# Walking a minibinder along one face of an AlkB-like domain

The surface covered here is a long, greasy patch, built from target strands and flanking helices and rimmed by charged and polar groups. It belongs to an alpha-ketoglutarate-dependent dioxygenase AlkB-like domain-containing protein from Bilateria.

Target sequence: MRELHPHLDRLKYEYNHWDDAIHGFREIERSRWSKSSSNILARIRHLAFPGPEKQQLPQTHILDLAQSGVIKPHVDSVRFCGNIICGVCLLSDAVMRLVNVDHKDQIVDVLLQRCSLYIMKDQSRFNYTHEVLGDKESFFGNEAVERGRRVSIICRNHPSEKN

Starting minibinder, the first reference: DDDDDDLDLDNLGGDFEKDLQIEVDGKPYRQPPIELSEDVDEEEFKEAFEELSDEIKEAVRKLFGDDLFLLQVVRLRN

Target residues Val88, Leu90, Val108, Val110, Leu112 and Leu117 line the strands, while Ile40, Leu41, Ile44 and Leu47 come from the helices. Around them sit target Arg2, Arg43, Arg114 and Lys121, along with acidic Asp109 and Asp122. The binder lays its own strands against this patch, pairing backbone to backbone, and places a run of aspartates near the basic rim.

Structures and outcomes alike are computed, not measured: each verdict on binding reflects how a structure prediction model rated the interface. Each variant is compared with the reference, the best design so far.

## Glu23Lys, Gln72Lys and Leu76Ile

All three binder residues sit on strands that pair with the target. Glu23 bonds through its backbone to target Asp109, a like charge, and touches Phe140. Gln72 pairs with target Ile119. Leu76 pairs with Cys115 and packs against Ile44, Val88 and Leu117.

Applied to the reference, the trio is predicted to disfavor binding strongly, so the reference stays. The model finds no reliable docked arrangement, leaving no new contacts to read. Lysine near Asp109 looks sensible on charge grounds, so the contacts don't explain the result or single out a culprit.

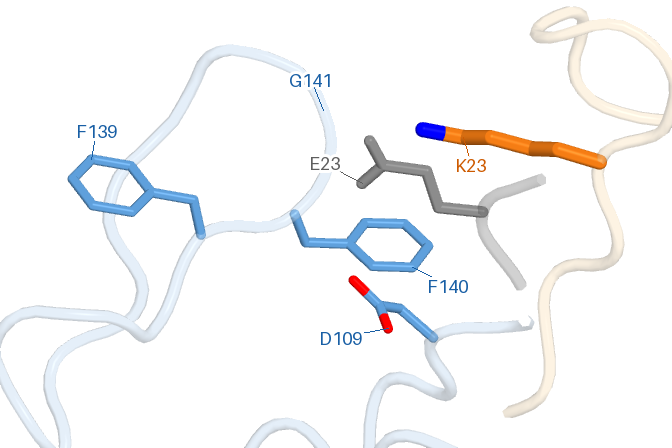
Glu23Lys near target Asp109, Phe139, Phe140 and Gly141, with the old side chain in gray, the new one in orange and the target's residues in blue, the variant being laid onto the earlier pose. Here and below, any dashes link polar atoms that lie close in one sampled model; some don't hold up in repeat predictions, and the text doesn't count them.

## Leu7Ile and Phe45Glu

Binder Leu7, on the first helix, rests against target Leu91 and Val151. Phe45, on the second helix, covers target Leu47 and Ile119.

For the Leu7Ile and Phe45Glu variant, we'd expect binding to be far weaker than the reference's, and neither substitution is kept. Once more the model can't place the binder with confidence. Phe45Glu probably contributes, since it sets a negative charge against greasy Leu47 and Ile119, but the pair was not separated.

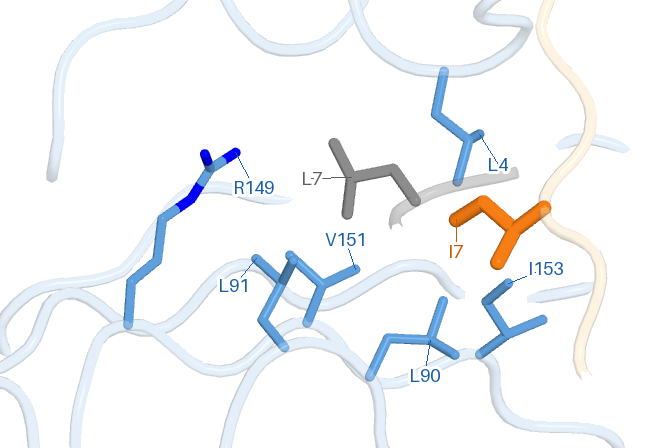
Leu7Ile, laid onto the earlier pose, beside target Leu4, Leu90, Leu91, Arg149, Val151 and Ile153.

## Asp10Gly, Phe16His and Val24Met

Binder Asp10, in a loop, hydrogen-bonds to target Ser36. Phe16, on the first strand, packs against target Arg43 and Leu47, and Val24, on the second, against Val108.

The binder bearing these three substitutions is predicted to underperform the reference by a wide margin, and the reference is unchanged. No trustworthy pose emerges. One likely factor is that glycine has no side chain with which to replace aspartate's polar contact, though the other two changes may matter as much.

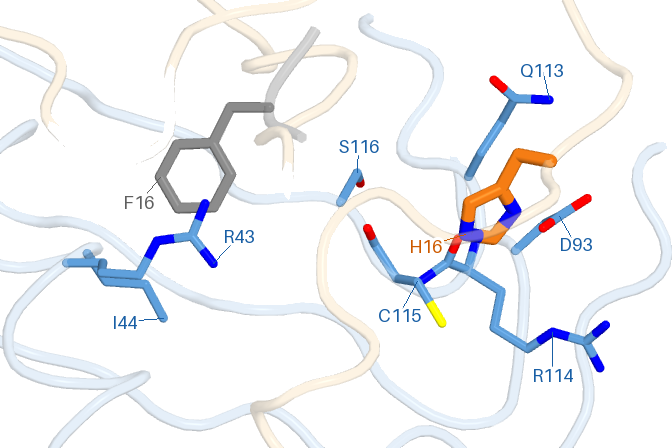
Phe16His, laid onto the earlier pose, with target Arg43, Ile44, Asp93, Gln113, Arg114, Cys115 and Ser116.

## Glu38Gly, Phe64Tyr and Arg75Gln

Binder Glu38, in a loop, only grazes target Arg43. Phe64, on the third helix, packs on target Ser124 and Tyr128. Arg75, on the last strand, lies lightly against Gln113, Cys115 and Ser116.

By the model's reckoning, this variant is a far weaker binder than the reference, which carries on as before. The predicted placement is too uncertain to interpret. These are modest contacts to lose, and they don't account for so large a drop.

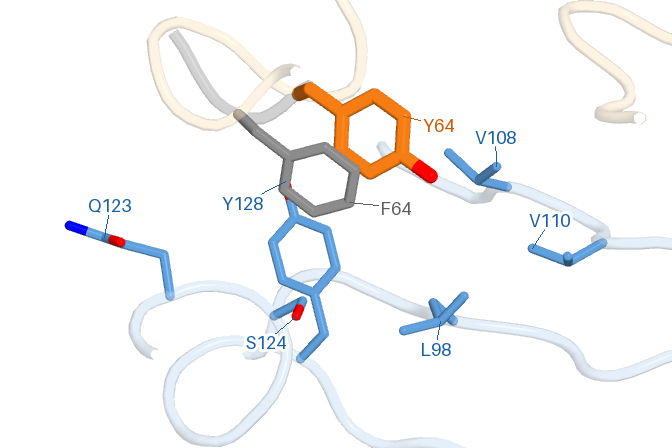
Phe64Tyr among target Leu98, Val108, Val110, Gln123, Ser124 and Tyr128.

## Arg30Glu and Val74Glu

Binder Arg30, in a loop, lies over target Phe140. Val74, on the last strand, packs on target Leu47 and pairs through its backbone with Leu117.

Applied to the reference, Arg30Glu with Val74Glu is predicted to disfavor binding strongly, and neither is carried forward. The model commits to no docked position. Val74Glu is the likelier problem, because it brings a charge to a greasy spot, but that remains an inference.

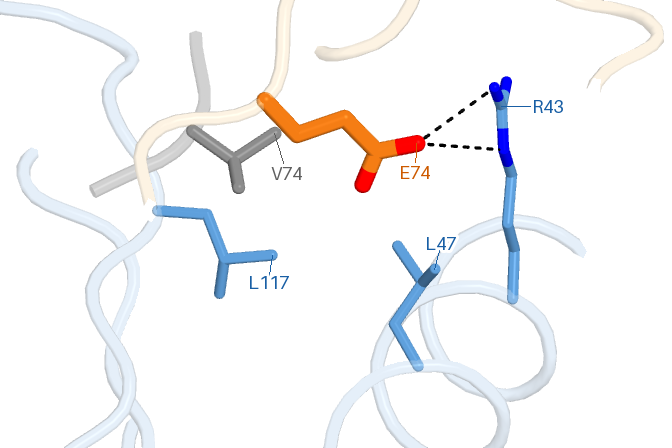
Val74Glu facing target Arg43, Leu47 and Leu117.

## Leu12Ile, Ile22Met and Leu63Phe

Binder Leu12, in a loop, touches target Cys115. Ile22, on the second strand, and Leu63, on the third helix, both pack on target Val108, and the backbone of Leu63 also bonds to Tyr128.

For this variant, we'd expect binding to be far weaker than the reference's, so the reference holds. There is no dependable pose to inspect. Every replacement is still hydrophobic, so polarity can't be the reason. Altered shape is possible, but the contacts don't settle it.

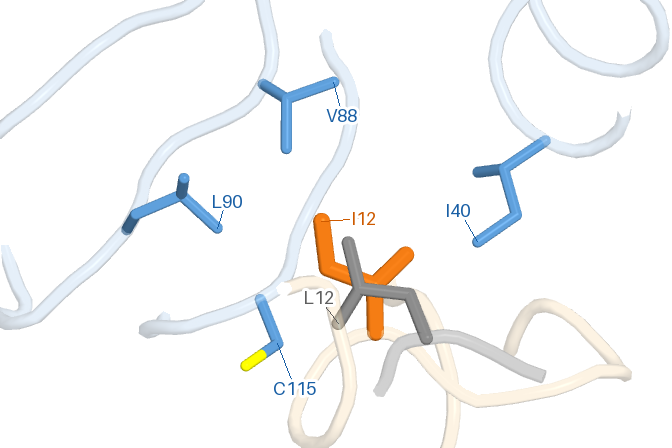
Leu12Ile next to target Ile40, Val88, Leu90 and Cys115.

## Leu9Val, Ile22Leu and Leu63Ile

Binder Leu9, in a loop, nestles among target Trp33, Ser37, Leu41 and Ile153. Ile22 and Leu63 again share target Val108.

The binder bearing these substitutions is predicted to fall far short of the reference, which remains in place. The docking is again unresolved. Valine is smaller than leucine and may fill the space beside Trp33 less well, but the two changes at Val108 can't be excluded.

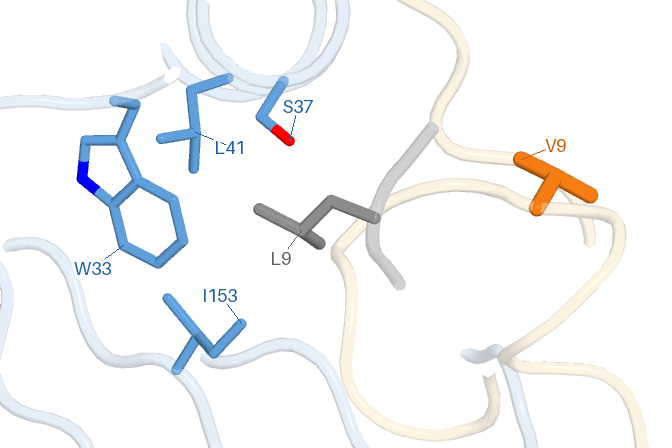
Leu9Val, laid onto the earlier pose, with target Trp33, Ser37, Leu41 and Ile153.

## Pro28Val and Gln72Arg

Binder Pro28, on the third strand, packs on target Phe140 and Gly141. Gln72, on the last strand, pairs with target Ile119 and packs on it.

By the model's reckoning, the Pro28Val and Gln72Arg variant is a stronger binder than the reference. It becomes the new reference with both substitutions. Val28 keeps Phe140 but leaves Gly141, and Arg72 retains both of its predecessor's contacts. Elsewhere, binder Glu42 gains a salt bridge to target Lys121, while Asp4 loses one to Arg149. With gains and losses mixed, the contacts don't clearly explain the improvement.

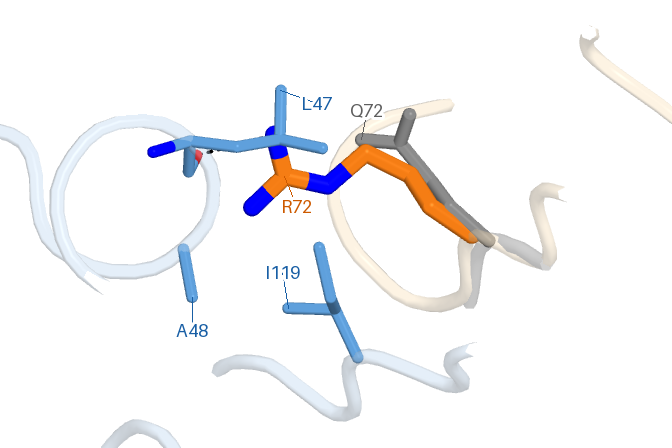
Gln72Arg beside target Leu47, Ala48 and Ile119.

## Leu70Asn, Val74Ser and Arg75Glu

Binder Leu70, in a loop, makes backbone bonds to target Lys121 and Ser124 and packs on Asp122 and Gln123. Val74 now packs on target Leu117 as well as pairing with it. Arg75 hydrogen-bonds to Gln113 and to the backbone of Arg114.

Applied to the reference, the trio is predicted to disfavor binding strongly, and it is dropped. No confident arrangement survives. Serine is smaller and more polar than valine, a probable handicap against Leu117, though its share of the loss is unknown.

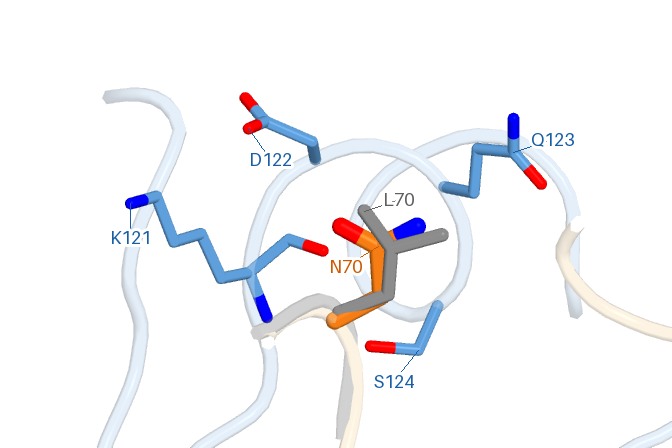
Leu70Asn near target Lys121, Asp122, Gln123 and Ser124.

## Glu23Lys, Asp25Asn and Leu70Ala

Binder Glu23 still pairs with target Asp109 despite the matching charges, and its side chain bonds to the backbone of Gly141. Asp25, in the following loop, has no steady contact. Leu70 is as described above.

For this variant, we'd expect binding to be stronger than the reference's, and all three substitutions move into the new reference. Lys23 keeps the backbone pairing and packs on Gly141. Asn25 skims target Asp105 and Ile107. Ala70 gives up its packing but holds both backbone bonds. Replacing a negative charge with a positive one beside Asp109 plausibly helps, though the three changes arrive together.

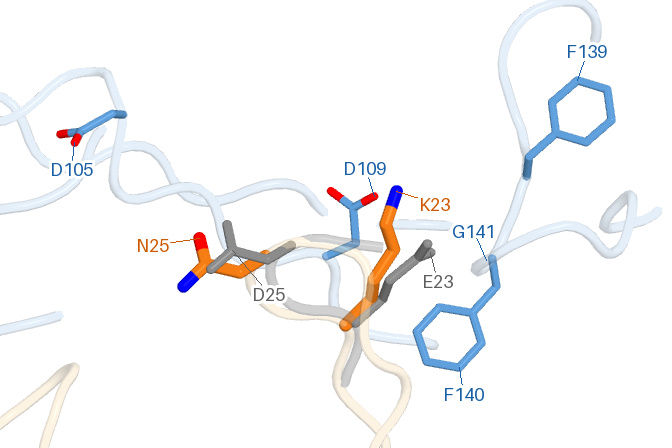
Glu23Lys and Asp25Asn with target Asp105, Asp109, Phe139, Phe140 and Gly141.

## Asp4Glu, Asp10Gln and Val73Arg

Binder Asp4, on the first helix, lightly meets target Arg2 and His5. Asp10 bonds to target Ser36, and Val73, on the last strand, packs on Leu112.

The binder bearing these substitutions is predicted to underperform the reference by a large margin, so nothing is adopted. The model offers no pose worth reading. Val73Arg likely hurts by placing a charge against greasy Leu112, but it was not tested alone.

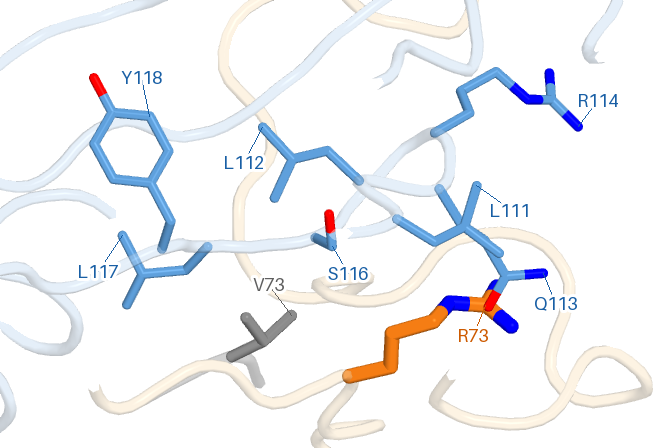
Val73Arg, laid onto the earlier pose, with target Leu111, Leu112, Gln113, Arg114, Ser116, Leu117 and Tyr118.

## Val28His and Arg75Leu

Binder Val28 packs on target Phe140. Arg75 hydrogen-bonds to target Gln113 and packs on it and on Ser116.

By the model's reckoning, the Val28His and Arg75Leu variant is a weaker binder than the reference, which stands. His28 still packs on Phe140. Leu75 keeps Ser116 but loses Gln113, although binder Asp19 picks up a bond there. A greasy leucine probably suits this polar spot poorly, but histidine may share the blame.

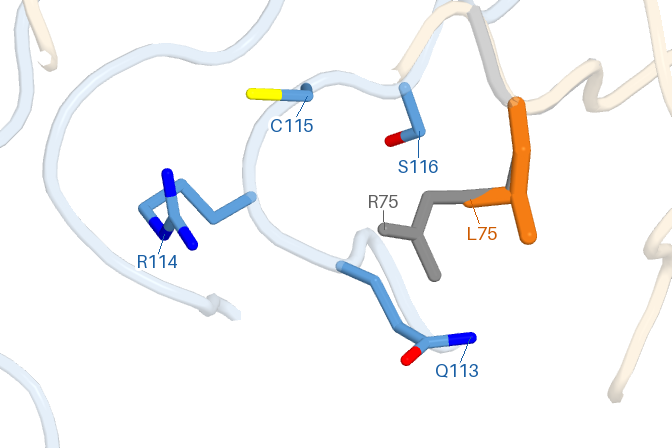
Arg75Leu among target Gln113, Arg114, Cys115 and Ser116.

## Asp5Asn, Asp6Trp and Phe69Trp

Binder Asp5, on the first helix, forms a salt bridge with target Arg2. Its neighbor Asp6 only brushes Leu90 and Leu91. Phe69, in a loop, packs on target Lys121.

Applied to the reference, the three substitutions are predicted to disfavor binding strongly, and the reference is retained. Asn5 loses steady contact, Trp6 barely reaches Met1 and Leu90, and Trp69 stays on Lys121. The whole pose also shifts. Neutral asparagine can't keep the salt bridge, a likely part of the cost.

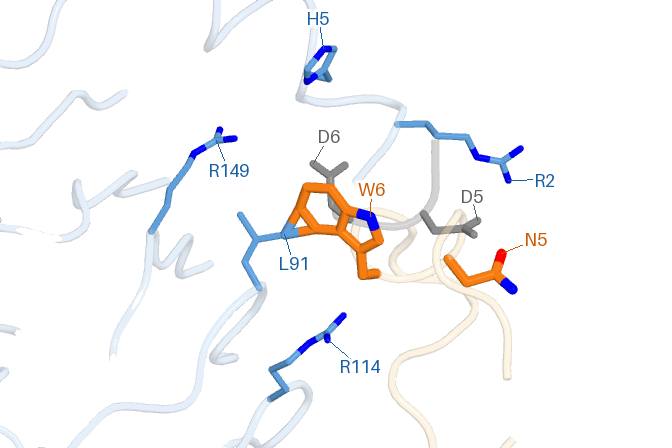
Asp5Asn and Asp6Trp near target Arg2, His5, Leu91, Arg114 and Arg149.

## Asp6Glu, Lys18Leu and Leu76Ile

Binder Asp6 has only that slight contact with Leu90 and Leu91. Lys18, on the first strand, has no steady contact. Leu76 pairs with target Cys115 and packs on Ile44, Ser116 and Leu117.

For this variant, we'd expect binding to be stronger than the reference's, and it becomes the new reference with all three substitutions. Glu6 forms a salt bridge with target Arg114, Leu18 still touches nothing steadily, and Ile76 keeps its pairing and Leu117. Glutamate's longer side chain may help by meeting that opposite charge, but the trio isn't separated.

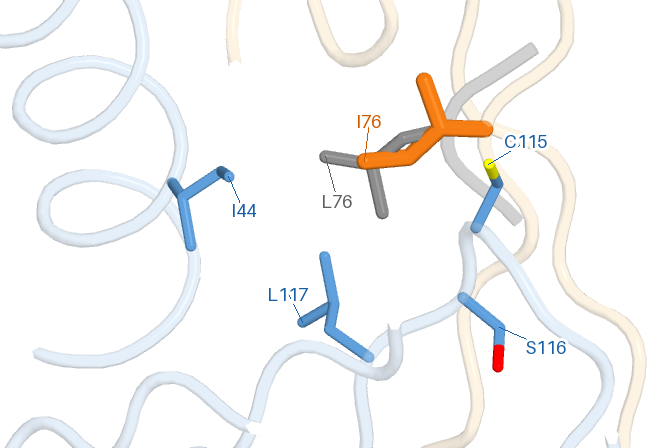
Leu76Ile beside target Ile44, Cys115, Ser116 and Leu117.

## Arg72Glu and Arg75Lys

Binder Arg72 pairs with target Ile119, packs on it, and sends a side-chain bond to the backbone of Leu47. Arg75 hydrogen-bonds to Gln113.

The binder bearing Arg72Glu and Arg75Lys is predicted to perform about like the reference, so the reference isn't replaced. Glu72 keeps the pairing and packing but loses the bond to Leu47. Lys75 makes only light contact with Gln113, Cys115 and Ser116. The preserved strand pairing may explain the tolerance.

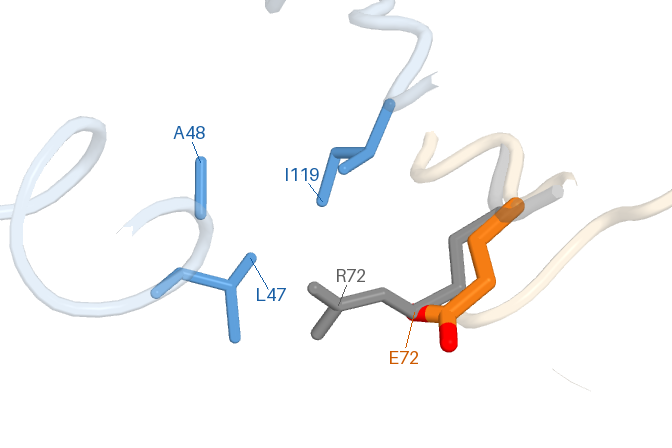
Arg72Glu with target Leu47, Ala48 and Ile119.

## Glu6Asn, Gly13Ala and Gln21Leu

Binder Glu6 holds its salt bridge to target Arg114. Gly13, in a loop, bonds through its backbone to Arg43. Gln21, on the second strand, pairs with Leu111 and packs on it and Phe140.

By the model's reckoning, this variant is about as good a binder as the reference, which is kept. Asn6 loses the salt bridge, Ala13 keeps its bond and adds packing on Ile40, and Leu21 repeats every contact of Gln21. The new packing may offset the lost charge pair.

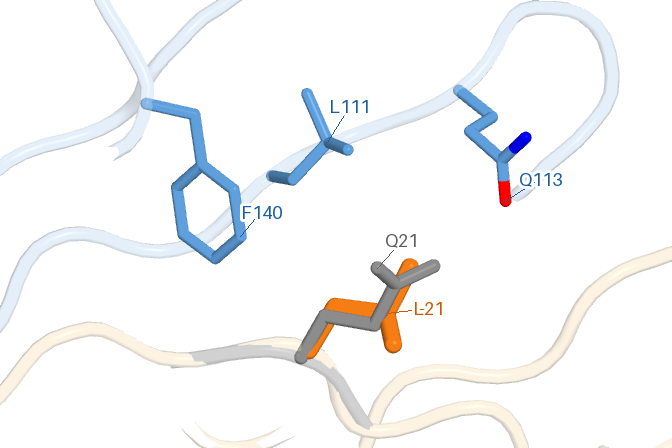
Gln21Leu near target Leu111, Gln113 and Phe140.

## Gly14Asp and Ile22Asn

Binder Gly14, in a loop, bonds through its backbone to target Arg43. Ile22 packs on target Val108 and Val110.

Applied to the reference, Gly14Asp with Ile22Asn is predicted to disfavor binding strongly, and neither is kept. Asp14 loses the backbone bond and merely grazes Arg43, while Asn22 keeps Val108 but not Val110. Polar asparagine is probably a poor match for two valines, although Gly14Asp may contribute.

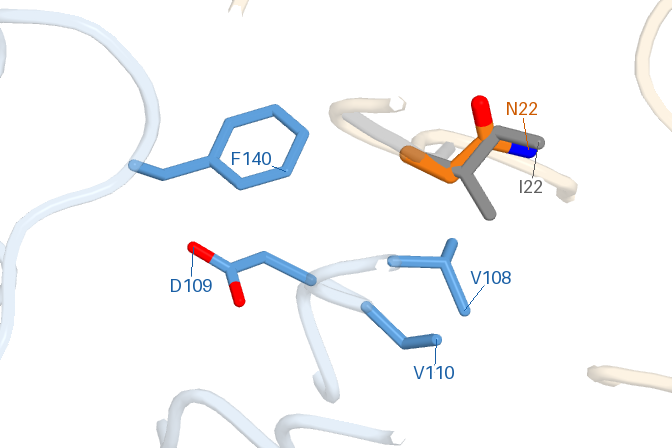
Ile22Asn with target Val108, Asp109, Val110 and Phe140.

## The final design

The best design overall is the reference formed by Asp6Glu, Lys18Leu and Leu76Ile on top of Pro28Val, Gln72Arg, Glu23Lys, Asp25Asn and Leu70Ala. It is predicted to bind far more strongly than the starting minibinder.

Final sequence: DDDDDELDLDNLGGDFELDLQIKVNGKVYRQPPIELSEDVDEEEFKEAFEELSDEIKEAVRKLFGDDLFALRVVRIRN

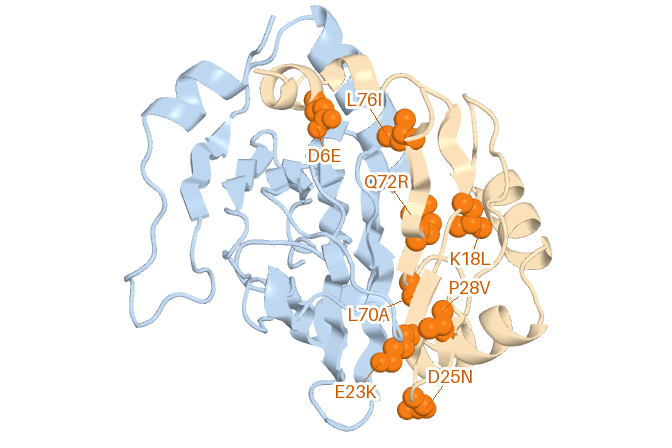
The whole final complex, with the target in pale blue, the binder in pale orange and the side chains that differ from the start as orange spheres.

## What this target wants from a binder

The predictions favor a hydrophobic core. Binder Leu9, Leu12, Phe16, Ile22, Val24, Leu63, Val73 and Val74 meet the greasy patch, and every set that altered one of them fared far worse. Ile22 failed as leucine, methionine and asparagine, always in company, so even gentle changes there look risky. Charges at positions 45, 73 and 74 are best avoided.

Strand pairing seems to matter more than the exact side chain at some positions. Leucine at 21, arginine or glutamate at 72, and alanine at 70 all appear in designs that hold or gain predicted strength with their backbone bonds intact. The tolerance has limits: sets with Gln72Lys or Leu70Asn failed, for reasons left unresolved. Isoleucine at 76 and lysine at 23 likewise failed together in one set, yet each later joined a set that improved.

At the rim, charge should complement the target. Lysine at 23 suits Asp109, and aspartate at 5 suits Arg2. Glutamate at 6 can pair with Arg114, but its loss was tolerated alongside two other changes. Position 75 seems to prefer a positive side chain: lysine held level, while sets with leucine, glutamine or glutamate did worse. Aspartate at 10, facing Ser36, and glycine at 14, near Arg43, are sensible to keep, though neither was tested alone.